The starting design is a nanobody modelled against a cupin type-2 domain-containing protein. Structures and binding effects alike are computed, not measured, and may be mistaken.

Target: MDQNPVERVTLASLDLGDAARFSAVDVRRITIAPSIHPGAHWHDGPVFGVVESGSVHFRVGDQDEVILRSGDTFFEPGNATITRFDATNEGVTFLAWFPHPTGADPELTMGEFPPQDSTTPTAPRAR

Starting nanobody: EVQLVESGGGLVQAGGSLGLSCSASGLTFSDYTMGWYRQAPGKQREFVARISSSGRTKYADTVKGRFTISRDNAKNTVYLQMNSLKPEDTAVYYCSSHRDSYFFYWGQGTLVTVSS

In silico complex, binder last:
């Protein structure tokens, strides 16, 4: 039986929608110290990543939480609440790709998406 | 130790103006994105404005055109100029600081009360 000398495994296929437009990508290596819990946040564009070392609790919206470990890929949709991205007691180091329009800075915003206006009552948020 | 200390809060009439400042210590200020969040009673903390290390700004839709964020790297200070204030702007305003990490530093907050 021949072994293919080039092996391919598709880890994810992600639909970004027809309106997605990006002209630049920032690539960052990020380390979150052990047991640091950043809190709920969202991005105005997608974030793609892979864990290099350590582990992190990961949850988008009200989906089931997973623990991501070395070699695991992840996707943070734009305009969606990332409800957990908390380093375990191992800490976590990961690479992340932030596609964005030229001239924009890829940043995160703390809190829930959509952002609340001052007249809308809030549900208690999880910590 | 990183410390962020807000000042400038107080009572102001609707339609008035107020300037906030936040002094930062314990970090290389010019590397950080500085920002302002606010929390009204019974509400979650919400984003107001941020200014990146390169000087690019972003604002919440509810404050665009009325609020201006700026920074002075020589003084390790970020500012929020608030004009055309509304009673809905009443909140505790928190200074924030982060860079290419998912961890934010926060100040203790300064109260802004806008009377009708």
């Amino acid at each position: 039986m021949d072994q293919n000398p080039v092996e391919r495994v598709t880890l994810a296929s992600l639909d970004l929608g027809d309106a997605a437009r990006f002209s630049a990508v920032d690539v960052r290596r990020i380390t979150i110290a052990p047991s640091i819990h950043p809190g709920a946040h969202w991005h105005d564009g997608p974030v793609f990543g892979v864990v290099e070392s350590g582990s992190v609790h990961f949850r988008v919206g009200d989906q089931d939480e997973v623990i991501l470990r070395s070699g695991d890929t992840f996707f943070e949709p734009g305009n969606a609440t990332i409800t957990r991205f908390d380093a375990t007691n191992e800490g976590v180091t990961f690479l992340a790709w932030f596609p964005h329009p030229t001239g924009a800075d890829p940043e995160l915003t703390m809190g829930e998406f959509p952002p609340q206006d001052s007249t809308t009552p809030t549900a208690p948020r999880a910590r | 130790e990183v410390q962020l200390v807000e000042s400038g809060g107080g009572l102001v009439q609707a339609g008035g103006s107020l300037g906030l400042s936040c002094s930062a210590s314990g970090l290389t200020f010019s590397d950080y994105t500085m920002g302002w969040y606010r929390q009204a009673p019974g509400k979650q903390r919400e984003f107001v404005a941020r200014i990146s290390s390169s000087g690019r700004t972003k604002y919440a839709d509810t404050v665009k055109g009325r609020f201006t964020i700026s920074r002075d790297n020589a003084k390790n200070t970020v500012y929020l100029q608030m004009n055309s204030l509304k009673p809905e702007d009443t909140a505790v305003y928190y200074c924030s600081s982060h860079r290419d990490s998912y961890f934010f530093y926060w100040g203790q907050g300064t109260l802004v009360t806008v009377s009708s």

Numbering runs sequentially along each chain, without antibody conventions. The nanobody's CDR3 loop sets Tyr102 among the target's Ile30, Ile32, Phe94 and Leu108, and Phe104 against Leu108 and Met110. CDR2 faces the target's acidic Asp105 and Glu107, while framework residues Tyr37, Phe47 and Trp106 cover its Thr109 and Met110.

## Round 1

Introducing Arg99Leu and Ser101Ala is predicted to leave binding essentially intact. Neither arginine nor leucine at CDR3 position 99 holds a steady contact. Ser101 only grazes the target's Ile30 and Leu108, and alanine still grazes Leu108. Little changes at the interface, and the starting design remains the baseline.

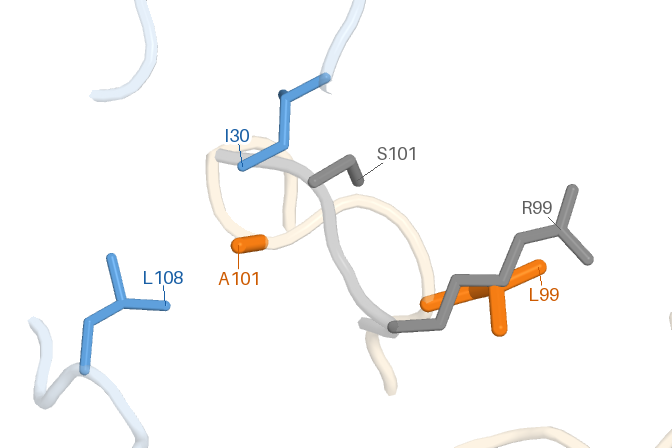
Arg99Leu and Ser101Ala near target Ile30 and Leu108, with old side chains gray, new ones orange and target residues blue. Throughout, dashed lines are the polar contacts of just the one model drawn; the text counts only contacts that most of the models share.

## Round 2

Arg56Asn and Phe104Lys, placed in the baseline, shift predicted binding unfavorably. The variant cannot be placed reliably on the target and is dropped. Asparagine cannot reproduce Arg56's salt bridge to target Asp105, and lysine puts a charge where Phe104 meets nonpolar Leu108 and Met110. Either could be responsible.

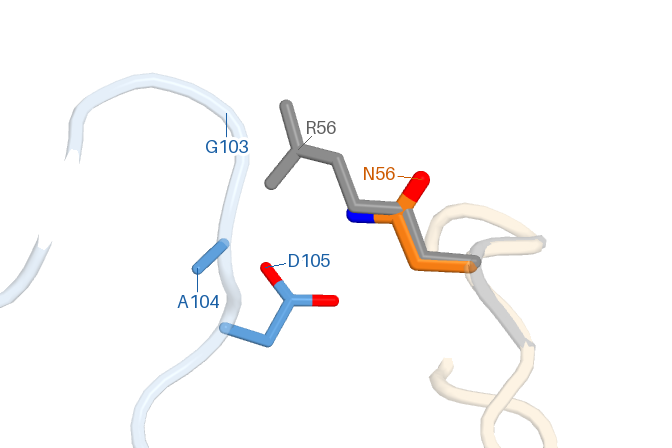
Arg56Asn, overlaid on the earlier pose, with target Gly103, Ala104 and Asp105.

## Round 3

Versus the baseline, the Thr33Arg and Tyr102His variant is predicted to be the weaker binder. Its position is uncertain, and the baseline stays. Thr33, in CDR1, hydrogen-bonds to target Glu107, and arginine may be too long there. Histidine offers less nonpolar surface than Tyr102 and may miss its hydrogen bond to target Glu76.

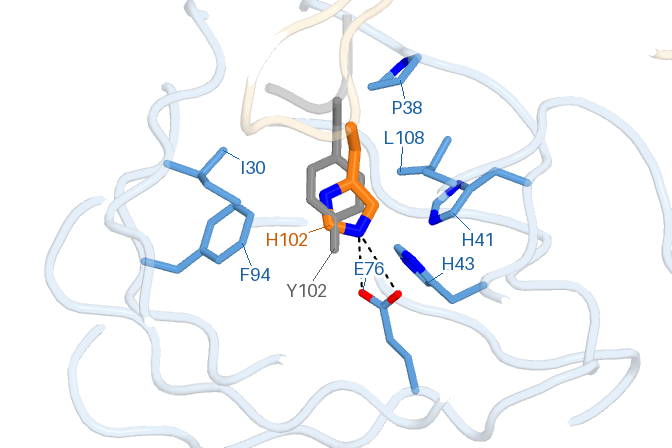
Tyr102His with target Ile30, His41, Glu76, Phe94 and Leu108.

## Round 4

Introducing Tyr102Trp and Phe103Tyr is expected to lower binding. No dependable arrangement emerges, and neither mutation is kept. Both preserve aromatic character, but tryptophan may crowd the closely surrounded site of Tyr102, while tyrosine adds a hydroxyl to a ring resting on target Ile36.

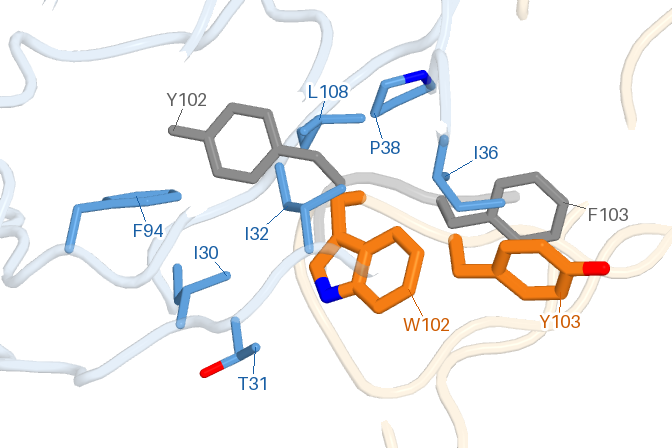
Tyr102Trp and Phe103Tyr with target Ile30, Ile32, Ile36 and Phe94.

## Round 5

Ser52Lys, Arg99Pro and Phe104Pro together shift predicted binding strongly upward, and the variant becomes the baseline. In CDR2, Ser52's hydrogen bond to target Asp105 gives way to a lysine salt bridge with Glu107, which the binder's Arg50 now also pairs with. Pro99 has no steady contact, and Pro104 retains target Met110 but releases Leu108.

CDR3 also sits differently. Tyr102 now meets the target's Ile30, His43, Phe98 and Leu108, while Phe103 lies against Ile32, Pro38, His41, Leu108 and Met110. Prolines restrict the backbone and may stabilize this arrangement, though their effect cannot be separated from the lysine's.

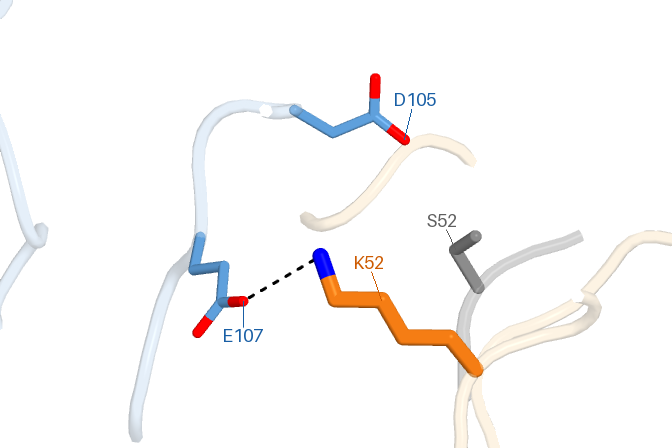
Ser52Lys with target Asp105 and Glu107.

## Round 6

Versus the baseline, the Ser101Arg and Phe103Tyr variant is predicted to bind far more weakly. It has no reliable placement and is discarded. Arginine brings bulk and positive charge near target Arg28, which Ser101 merely brushes. The added hydroxyl may also suit Phe103's largely nonpolar surroundings poorly.

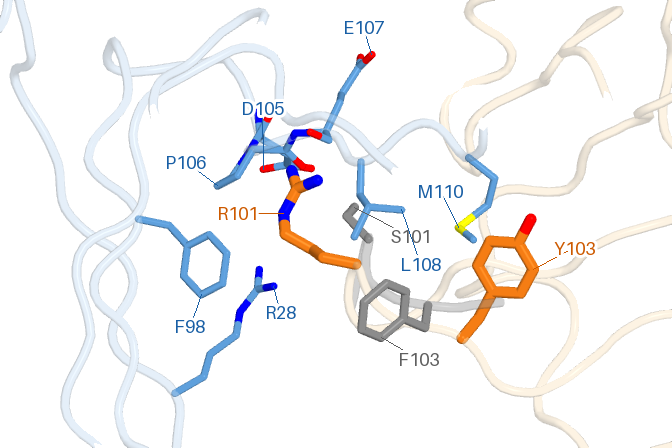
Ser101Arg and Phe103Tyr, overlaid on the earlier pose, with target Arg28, Leu108 and Met110.

## Round 7

Introducing Asp100Leu and Tyr102Asn is expected to lower binding sharply, so the baseline holds. Leu100 keeps the backbone hydrogen bond to target Arg28 and adds packing against it. Asn102, however, retains only target Ile30, losing His43, Phe98 and Leu108, and the nanobody shifts. Removing the ring is the likelier cost.

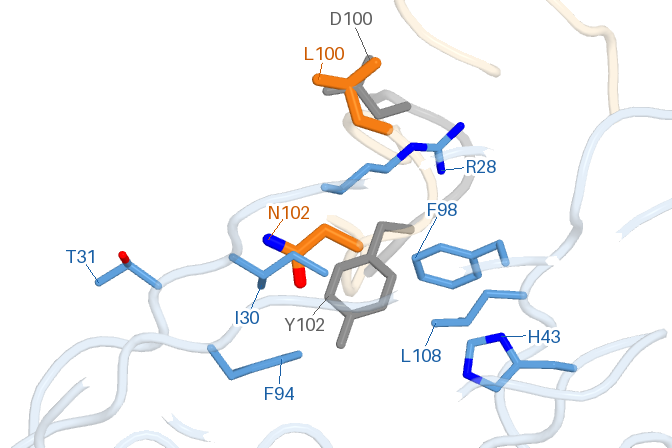
Asp100Leu and Tyr102Asn with target Arg28, Ile30, His43, Phe98 and Leu108.

## Round 8

Ser101Met and Pro104Leu, placed in the baseline, move computed binding far downward and are not retained. Methionine gains packing against the target's Phe98, Glu107 and Leu108, and leucine keeps proline's contact with Met110. Yet the binder's Asp100 loses its backbone bond to target Arg28, suggesting that the loop accommodates the larger side chains at a price.

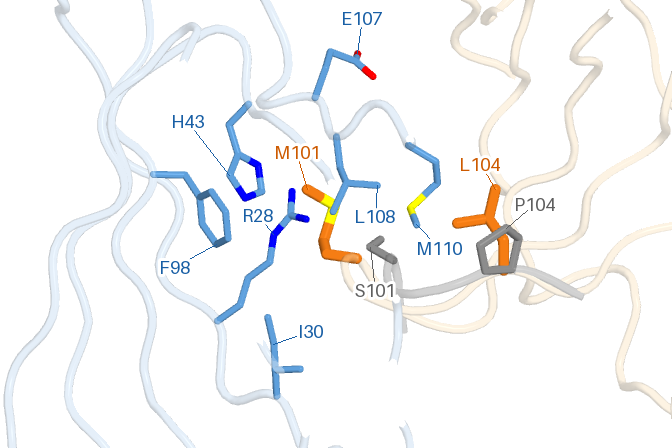
Ser101Met and Pro104Leu with target Phe98, Leu108 and Met110, the earlier binder overlaid on the new pose.

## Round 9

Versus the baseline, the Lys52Asn, His98Leu and Phe103Met variant is predicted to be much the weaker binder. Its placement is unresolved, and it is set aside. Asparagine removes the charge that pairs with target Glu107, and flexible methionine replaces a well-seated ring. His98 only skims target Leu108, making its part harder to judge.

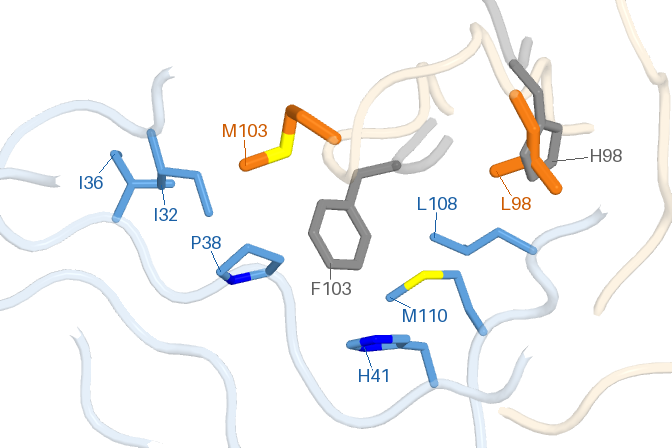
His98Leu and Phe103Met with target Ile32, Pro38, His41, Leu108 and Met110.

## Round 10

Introducing Ser101Val, Tyr102Phe and Phe103Trp is predicted to reduce binding greatly, leaving the baseline unchanged. Valine packs against target Phe98 and Pro106, while tryptophan reaches Phe85 and hydrogen-bonds to His41. However, both aromatics lose target Leu108, Phe102 keeps only Ile30, and the backbone bond to Arg28 disappears. Added bulk on either side may displace the central ring.

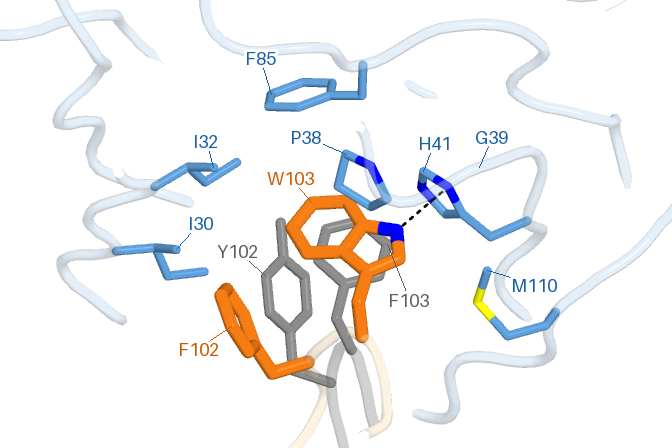
Tyr102Phe and Phe103Trp with target Ile30, Ile32, His41 and Phe85.

## Round 11

Lys58Arg and Ser101Asn, placed in the baseline, shift predicted binding favorably and are carried forward. Arg58 in CDR2, like the lysine, only brushes target Glu107. Asn101 lies lightly along the target's Asp105 to Leu108, and the binder's Lys52 gains a salt bridge to Asp105. That pairing may help, but it also appears in round 8, so the contacts explain the gain only partly.

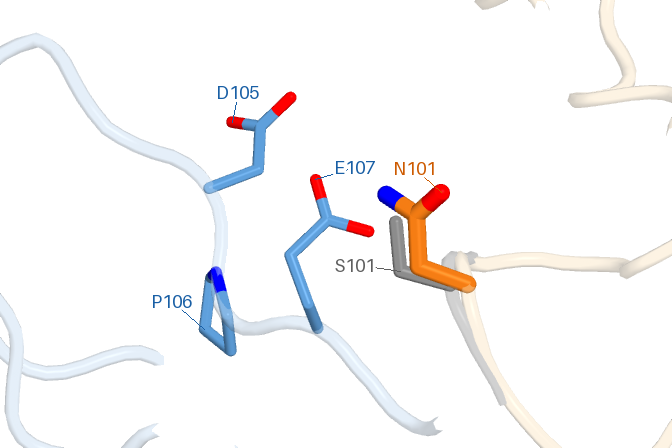
Ser101Asn with target Asp105, Pro106 and Glu107.

## Round 12

Versus the baseline, the Arg56Ile and Tyr102Asn variant is expected to bind much more weakly, and it is dropped. Isoleucine forfeits the salt bridge Arg56 now makes with target Glu107. Asn102 just grazes target Ile30 and leaves the rest of tyrosine's site. As in round 7, a small amide seems a poor substitute for the ring.

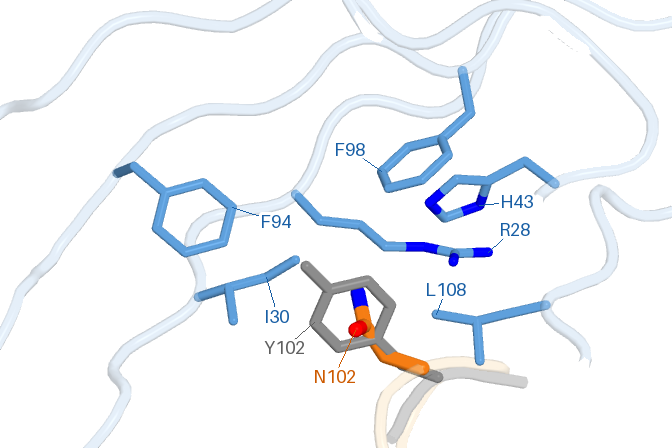
Tyr102Asn with target Ile30, His43, Phe98 and Leu108.

## Round 13

Introducing Tyr32Asp and Arg56Asn is predicted to raise binding, giving a new baseline. Position 32, in CDR1, has no steady contact before or after, and Asn56 gives up the salt bridge to target Glu107. In this design the binder's Arg50 packs against Glu107, while Arg58 forms a salt bridge with it and hydrogen-bonds to Thr109.

The cause of the gain is unclear, though removing an arginine may ease repulsion in a crowded positive cluster. Arg56 appears dispensable here, which points toward Tyr102Asn as the main cost in round 12.

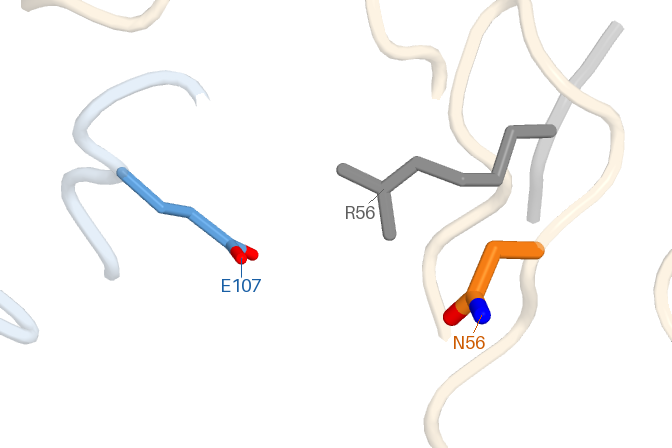
Arg56Asn with target Glu107.

## Round 14

Arg50Phe, Asp100Thr and Tyr102Arg together shift predicted binding steeply downward. No trustworthy complex results, and the baseline stands. Phenylalanine cannot replace Arg50's salt bridge to target Glu107, and Arg102 brings charge into a mostly nonpolar site. Threonine could in principle preserve Asp100's bond to target Arg28, which uses the backbone.

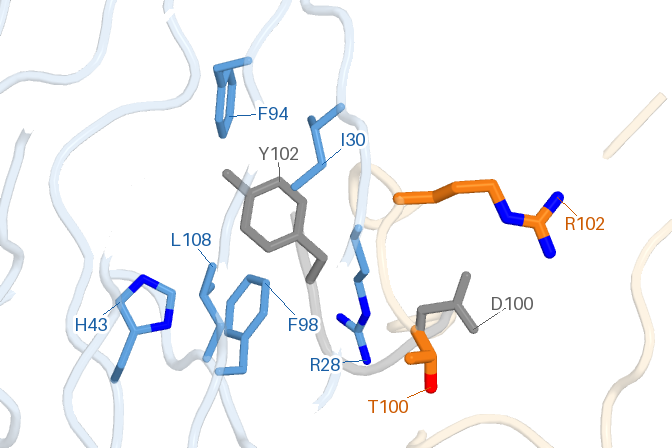
Asp100Thr and Tyr102Arg, overlaid on the earlier pose, with target Arg28, Ile30 and Phe98.

## Round 15

Versus the baseline, the Pro99Val and Asn101Ser variant is predicted to be far weaker and is not adopted. Valine, like proline, has no steady contact. Serine loses asparagine's light touch on the target's Asp105 to Leu108, and the backbone bond to Arg28 goes. Since Ser101 is compatible with that bond in round 5, losing proline's hold on the loop is a plausible cause.

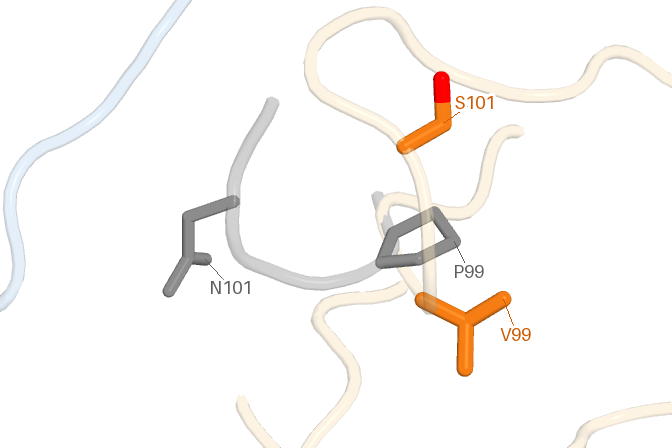
Pro99Val and Asn101Ser, the earlier binder overlaid on the new pose, with no target residue close enough to draw.

## Round 16

Introducing Arg58Ser and Pro104Phe is expected to lower binding substantially, so neither is kept. Serine loses arginine's salt bridge to target Glu107 and hydrogen bond to Thr109. Phe104 regains target Leu108, but the binder's Phe103 loses Leu108 and His41, and Tyr102 loses Phe98. The restored ring may compete with its neighbors for space.

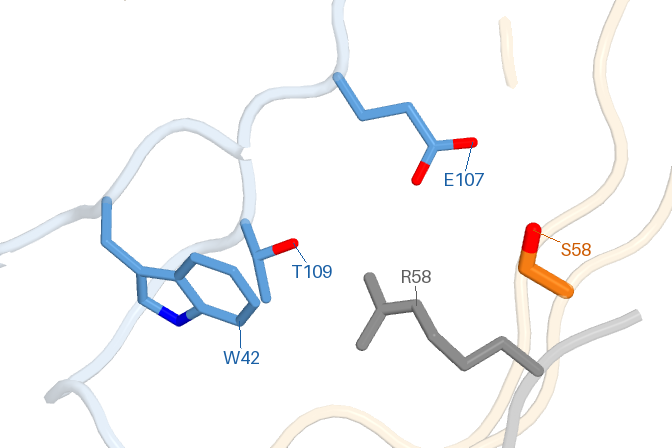
Arg58Ser with target Trp42, Glu107 and Thr109.

## What the predictions favor

The best design is the one from round 13, carrying Tyr32Asp, Ser52Lys, Arg56Asn, Lys58Arg, Arg99Pro, Ser101Asn and Phe104Pro. It is predicted to bind far better than the start, with a confidently modelled interface.

Final nanobody: EVQLVESGGGLVQAGGSLGLSCSASGLTFSDDTMGWYRQAPGKQREFVARIKSSGNTRYADTVKGRFTISRDNAKNTVYLQMNSLKPEDTAVYYCSSHPDNYFPYWGQGTLVTVSS

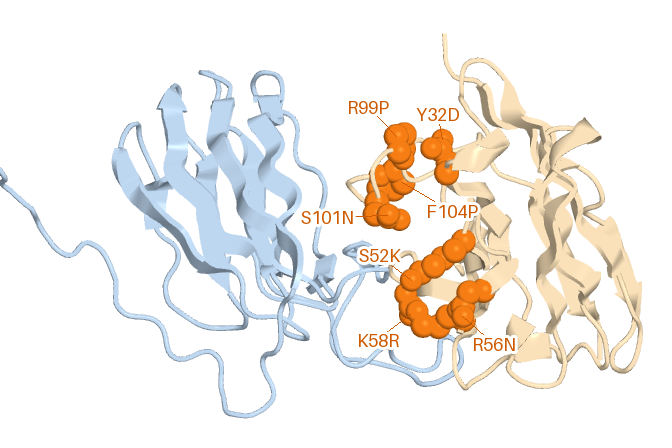
The final complex, with the target pale blue, the binder pale orange and side chains that differ from the start as orange spheres.

The predictions favor positive side chains at binder positions 50, 52 and 58, converging on target Glu107, with no need for another at 56. They favor tyrosine at 102 against the target's Ile30, His43, Phe98 and Leu108, and phenylalanine at 103 against Ile32, Pro38, His41, Leu108 and Met110. Prolines at 99 and 104 and a modest polar residue at 101 appear to support these rings and the backbone bond from Asp100 to target Arg28. Framework Tyr37, Phe47 and Trp106 complete the aromatic cover over the target's Thr109 and Met110.

Because the mutations come in groups, individual roles remain inferences. The pattern argues against replacing either CDR3 ring, removing the prolines, placing bulky hydrophobic or charged side chains at 101, or stripping the charges from 50, 52 and 58, even when a substitution adds contacts of its own.